Q: The target is a YbhB/YbcL family Raf kinase inhibitor-like protein: MGIGGCVFQEQPEELSETSKTPMEISSSAFDHEGEIPAIYACDGVSPPLKFSNIPENTKSLVLIMDDPDARELAGYTWVHWLVWNISPSTKGIEEGSVPVDAREGRNGMGTIGYQGPCPPVGRTHRYFFKLYALDIMLDLPEGATKKQLEDAMEGHVLAEAELIGLYSRSGHNVIIL

The starting design is a 63-residue minibinder: MTIEEMIEEFLREVEGEDLSPEELAANFFQKLEEKTGISKEIGEFSYDIAYAVNYYAKKLKSR

Modelled complex:
Amino acid sequence: MGIGGCVFQEQPEELSETSKTPMEISSSAFDHEGEIPAIYACDGVSPPLKFSNIPENTKSLVLIMDDPDARELAGYTWVHWLVWNISPSTKGIEEGSVPVDAREGRNGMGTIGYQGPCPPVGRTHRYFFKLYALDIMLDLPEGATKKQLEDAMEGHVLAEAELIGLYSRSGHNVIIL
Amino acid sequence: MTIEEMIEEFLREVEGEDLSPEELAANFFQKLEEKTGISKEIGEFSYDIAYAVNYYAKKLKSR
């Protein structure tokens, strides 16, 4: 039981490639930290998303899309999309769709579902698509808020990943007054 | 009826409720859509309207 007997210097668990093959969220429509195409903005449809490396003991996935840069004007992070109870066998979300049996929450406009990026003209905002793997299914009704969703997730998160998209509205009809 | 008048009416209706800034704004947008049916044009000004709702809410609490 000496000093070098049964314990060798271990690395932080987060550094092992095989034990840390990270869950990932991506889009075929834009790269991480890339520009979100205008078709997904404002009144547009949701972008296509892909999920990979979902932990084997996952019972459901959660997607939270929000805009923290909205704090500058709205005074708080703006919720764009909430989706929970996504099947862990789901490889992603198709453009303009919601996974079968998943539920959607209220966005910053108080509507249920996706609200596209629509920042003030001339401002670029960061849109965070955050994916969470949970060890439970959530018992939340359609139209739950981000706070209610986060409270229900507390203590159940197995992994998380994020995709960041950028968007700025073009000034196609710039009016010079 | 102006947006300001609608905000003031809304805030009277929810007086005494413990609503977060996000809940106040989201609930106001739902009321606005119910009364007017307008949602697209508000999208461009949603952050400004959210700010205004919460500004007036704080002003009323300070009275």

Where do they meet?

A: The binder's second and third helices form the interface. From the second, P21 and E22 rest against target Y76, F29 touches target W78 and M109, and Q30 hydrogen-bonds to the backbone of target M109 and G110. From the third, E44 forms a salt bridge with target R169, S46 and A50 lie against target W78, and Y47 reaches into a pocket around target D67. All structures and binding effects here are model predictions, not experimental findings.

Q: Each trial makes one mutation in the running best. Would E22Q be a step backward for this binder?

A: Yes, predicted binding worsens. Binder E22 lies against target Y76, and with glutamine no reliable binding arrangement emerges. The amide keeps the shape but loses the charge, suggesting that the carboxylate matters.

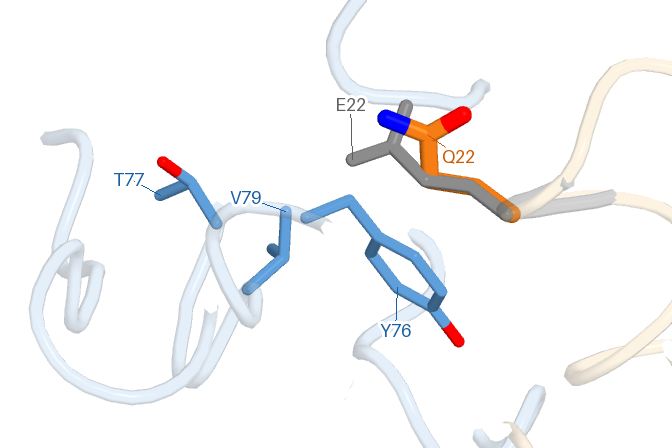
E22Q, overlaid on the earlier pose near target Y76, T77 and V79, with the old side chain gray, the new one orange and target residues blue. These views use one predicted model apiece and draw its polar contacts as dashes; the text goes by what most predictions agree on, which may be fewer bonds.

Q: If the running best acquires A25E, which direction would binding move?

A: Sharply downward, most likely. Binder A25 just grazes target Y76, and the variant has no dependable placement. A longer, charged side chain probably fits poorly beside that ring.

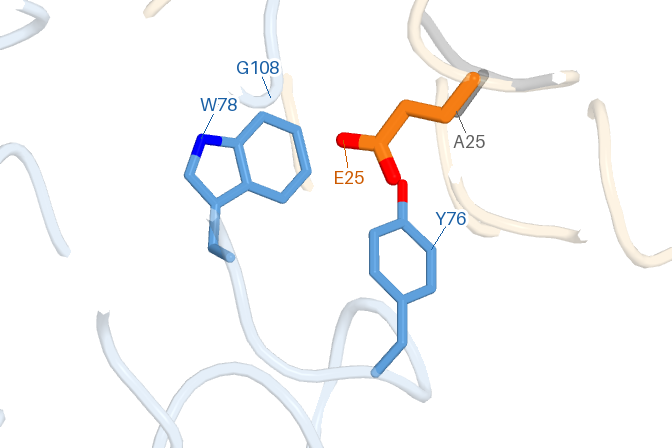
A25E, overlaid on the earlier pose near target Y76, W78 and G108.

Q: Characterise the effect of A50P.

A: Unfavourable: predicted binding suffers badly. Binder A50 nestles against target Y76 and W78, while the proline version cannot be placed with confidence. Proline lacks the backbone NH needed for helical hydrogen bonding and may distort the third helix.

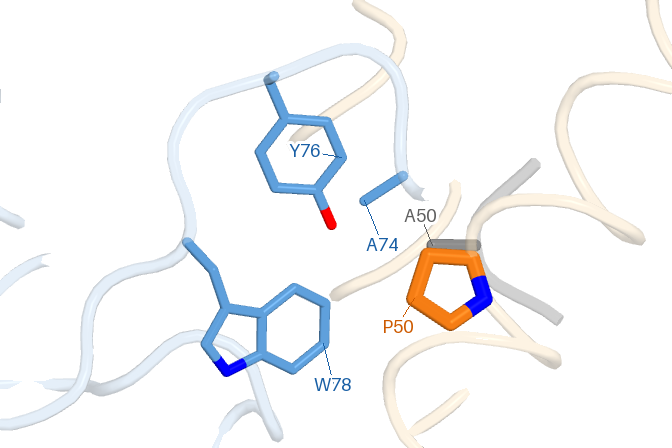
A50P beside target A74, Y76 and W78.

Q: Does Y47R help or hurt?

A: It is predicted to hurt greatly. Binder Y47 hydrogen-bonds to target D67 and is surrounded by target A70, L73, A74, W78, P120 and H125. Arginine leaves the binding arrangement uncertain. It could in principle pair with the aspartate, but presumably cannot replace a ring in this largely nonpolar pocket.

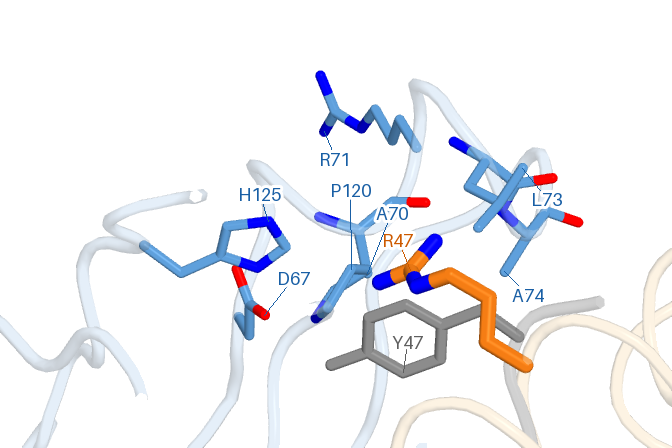
Y47R, overlaid on the earlier pose near target D67, L73 and H125.

Q: Is E23T enhancing, neutral or detrimental for affinity?

A: Enhancing, by prediction, so it joins the running best. Binder E23 makes no consistent contact, whereas threonine brushes target R106. Binder Q30 gains a hydrogen bond to that arginine and loses one to the target M109 backbone. The gain may come from this rearrangement, since threonine itself touches so little.

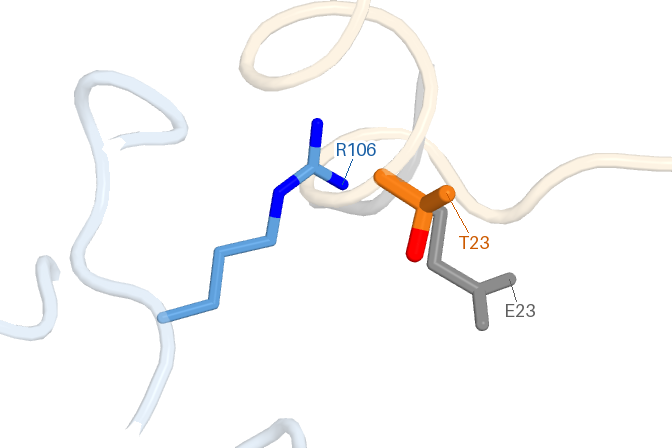
E23T beside target R106.

Q: What's the verdict on Y47K?

A: Unfavourable, with much weaker predicted binding. No trustworthy arrangement replaces the tyrosine's pocket contacts. As with arginine, a flexible positive chain seems a poor substitute for a flat ring tipped with a hydroxyl.

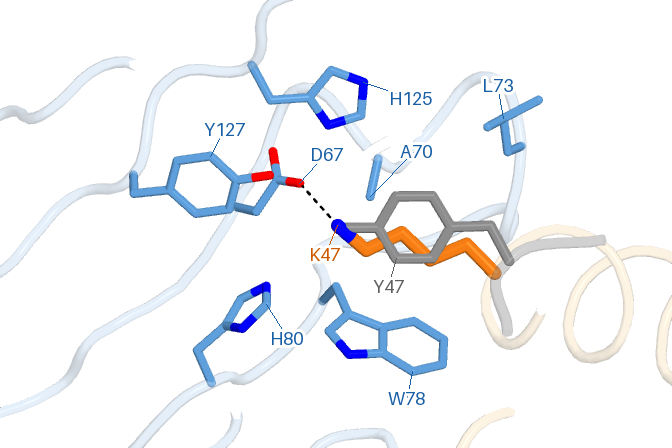
Y47K among target D67, W78, H80 and Y127.

Q: Would E22L be a step backward?

A: Yes, a large one in the predictions. Leucine might seem a natural partner for target Y76, but the complex becomes uncertain. Binder position 22 apparently supplies more than nonpolar contact.

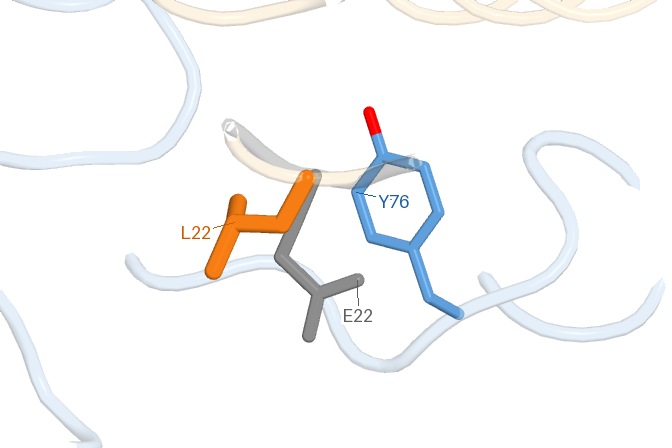
E22L, overlaid on the earlier pose near target Y76.

Q: Suppose the running best acquires A26W. Which way does binding move?

A: Downward, most likely. Binder A26 lightly touches the target's R106–G110 loop. Tryptophan presses against target R106, M109, G110 and T145 and hydrogen-bonds to the target G108 backbone. New polar contacts appear elsewhere, including a salt bridge from binder K40 to target D43. However, binder N27 and Q30 lose their hydrogen bonds to target R106, and binder E44 loses its packing against target R169. The bulky ring may displace better interactions than it creates.

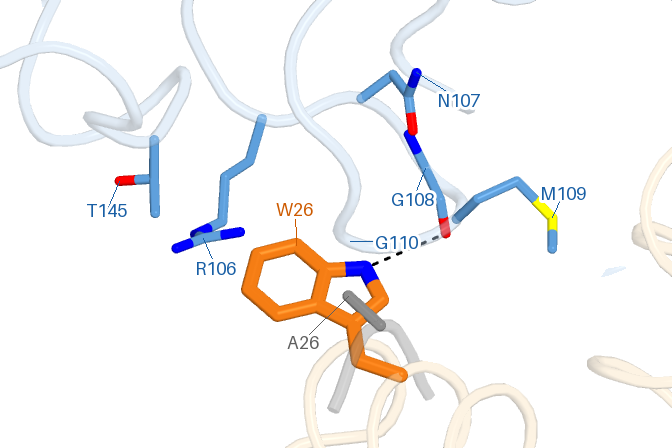
A26W against the target's R106–G110 loop and T145.

Q: How would you characterise E22K?

A: Strongly unfavourable for predicted binding. Reversing the charge beside target Y76 leaves no convincing complex, again suggesting a preference for an acid at binder position 22.

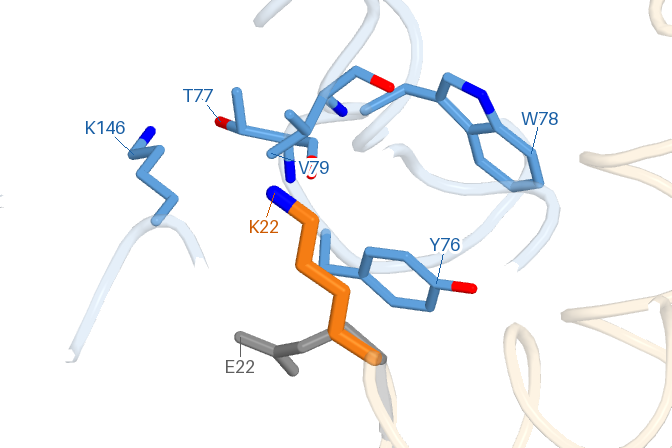
E22K, overlaid on the earlier pose near target Y76, V79 and K146.

Q: Does G43L help or hurt?

A: It hurts considerably in the model. Binder G43 only skims target C118, and the leucine variant finds no reliable position. Its branched side chain may be awkward to accommodate there.

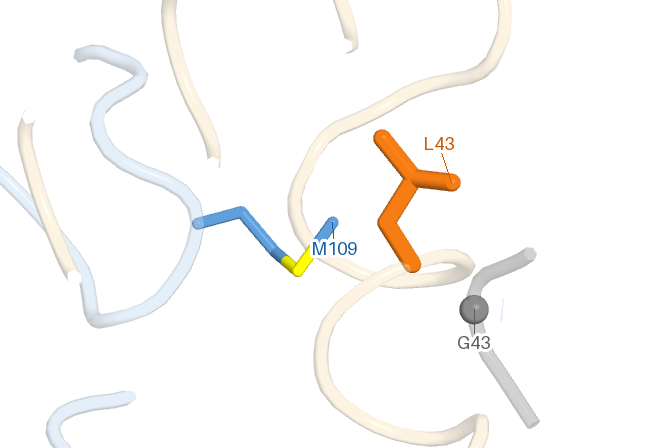
G43L, overlaid on the earlier pose near target M109.

Q: How would you classify E22V?

A: Highly detrimental to predicted affinity. Valine gives no secure arrangement to replace the glutamate's contact with target Y76. It is short, uncharged and poorly suited to helices. Glutamine, the closest mimic of glutamate, costs the least of these replacements.

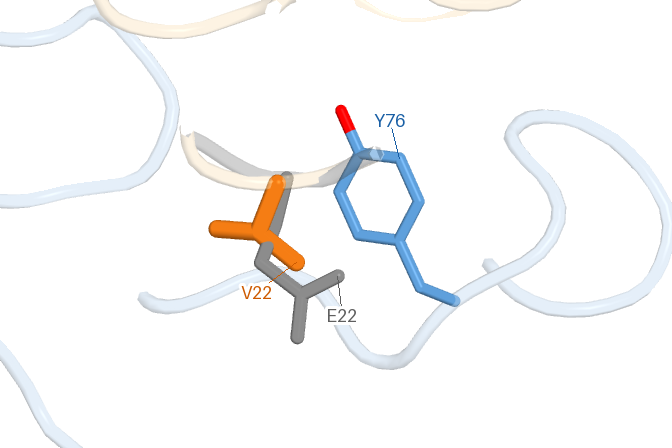
E22V, overlaid on the earlier pose near target Y76.

Q: And the verdict on A50N?

A: Unfavourable, with far weaker binding expected. In the running best, binder A50 sits against target W78; with asparagine, the placement is unresolved. Like proline, asparagine favours helices less than alanine does, and its polar amide may also crowd the tryptophan.

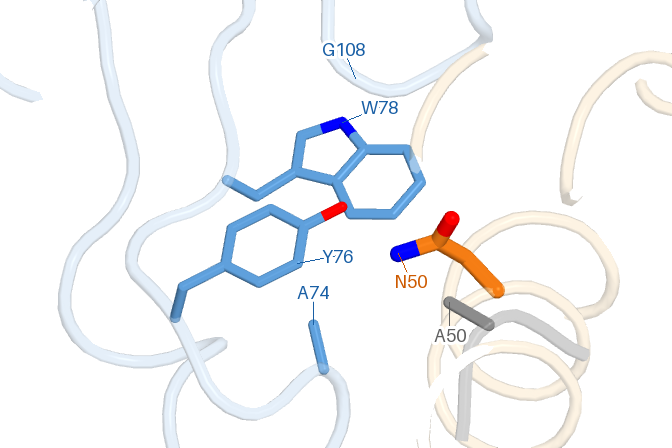
A50N beside target A74, Y76, W78 and G108.

Q: Would P21L set the binder back?

A: Yes, computed binding worsens. Binder P21 sits snugly against target Y76, which leucine hardly reaches. Binder Y51 and N54 gain contacts with target L73 and A74, and binder Q30 switches from target R106 to the M109 backbone, but binder E44 loses its salt bridge to target R169. The binder seems to shift, giving up more than it gains.

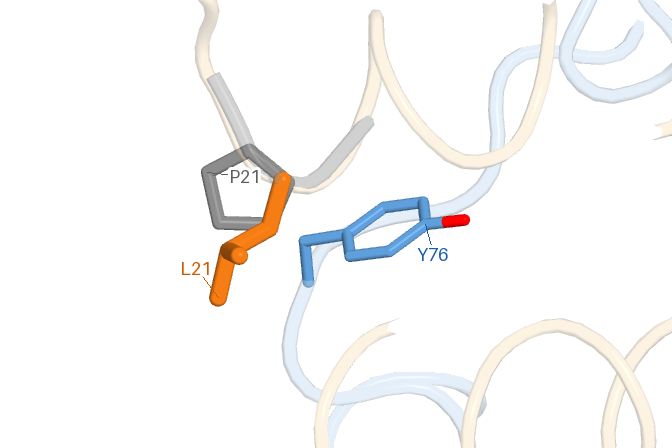
P21L beside target Y76.

Q: With S39I, which direction would binding move?

A: Upward, most likely, and the mutation is carried forward alongside E23T. Binder S39 scarcely meets target M109, while isoleucine makes solid contact. A hydrophobic side chain plausibly suits methionine better than a small hydroxyl does. Binder Q30 also trades its hydrogen bond to target R106 for one to the M109 backbone.

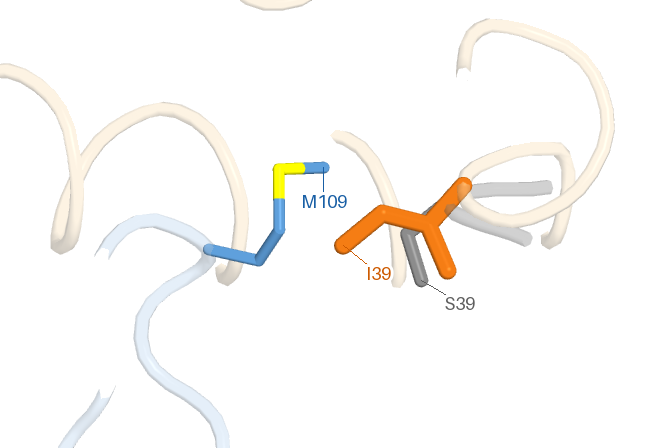
S39I beside target M109.

Q: Characterise the effect of G43M.

A: Favourable: predicted binding improves, and it enters the running best. Where glycine only skims target C118, methionine lies against target C42, D43 and C118, although binder I42 loses contact with target M109. An unbranched, flexible chain may settle where leucine cannot. The leucine trial lacks S39I, however, so shape may not be the whole explanation.

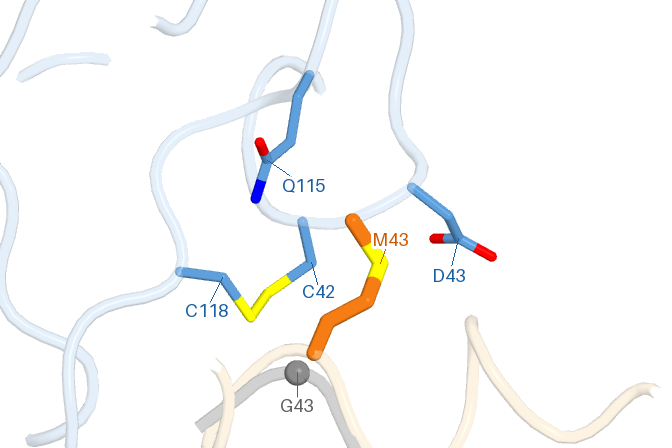
G43M among target C42, D43, Q115 and C118.

Q: Does I38L help or hurt?

A: It is expected to hurt badly. Binder I38 has no persistent target contact, yet leucine makes the complex uncertain. The contacts don't explain this; the binder's internal packing may be disturbed.

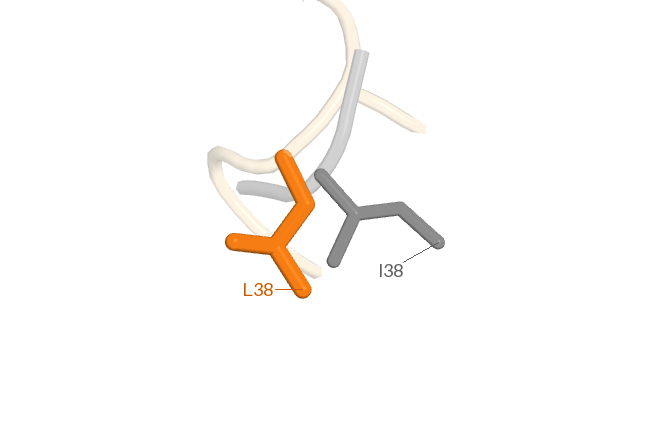
I38L, with no target residue close enough to draw.

Q: Is A52L enhancing, neutral or detrimental?

A: About neutral for predicted affinity, so the running best stands. Neither side chain at binder position 52 consistently meets the target, so the added bulk probably has nothing to grip.

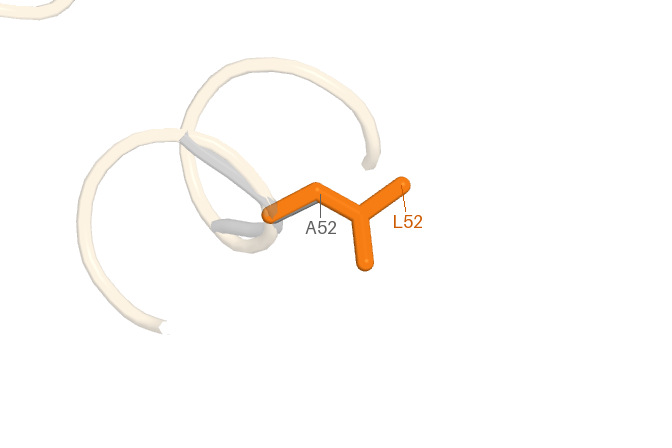
A52L, with no target residue close enough to draw.

Q: What's the verdict on M1Q?

A: Neutral. Predicted binding is essentially unchanged, and the mutation is not kept. Neither residue at the binder's N-terminus engages the target steadily. Binder M43 picks up a contact with target Q115, without evident benefit.

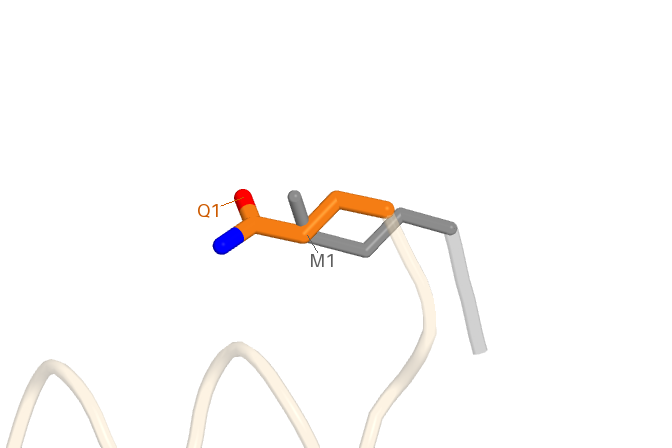
M1Q, with no target residue close enough to draw.

Q: Which design comes out best overall?

A: The one carrying E23T/S39I/G43M, with a confidently modelled interface and far better predicted binding than the start: MTIEEMIEEFLREVEGEDLSPETLAANFFQKLEEKTGIIKEIMEFSYDIAYAVNYYAKKLKSR

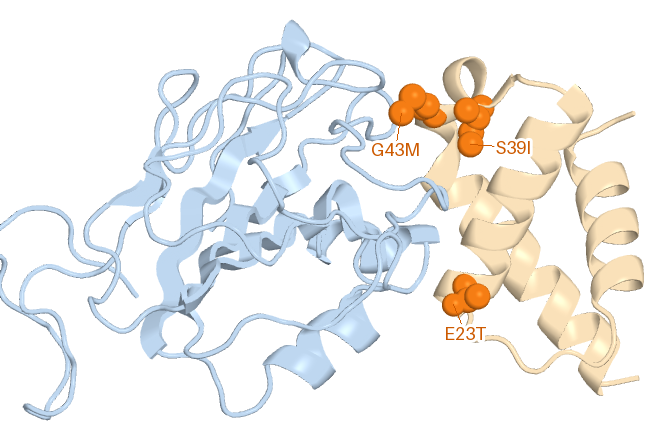
The final complex, with the target pale blue, the binder pale orange and side chains that differ from the start as orange spheres.

Q: What does this target want from a binder?

A: The predictions favour keeping tyrosine at binder position 47, where it fills the pocket and hydrogen-bonds to target D67 and H80. Near target Y76 and W78, they favour binder P21, an acidic E22, and small alanines at 25 and 50. Alanine also beats tryptophan at 26, beside the target's R106–G110 loop.

Gains come from hydrophobic side chains that fit: binder I39 against target M109, and binder M43 against target C42, D43 and C118. Threonine is preferred to glutamate at binder position 23. Binder F29 and S46 against target W78 and M109, the hydrogen bonds from binder N27 and Q30, and the salt bridge from binder E44 to target R169 also support the modelled interface, though no trial mutates them.

The predictions argue against positive residues in place of the binder's tyrosine 47, loss of the acid at 22, proline or asparagine at 50, and leucine at 21, 38 or 43. Extra contacts alone are no guarantee of a gain, and even a conservative swap away from the interface can be costly.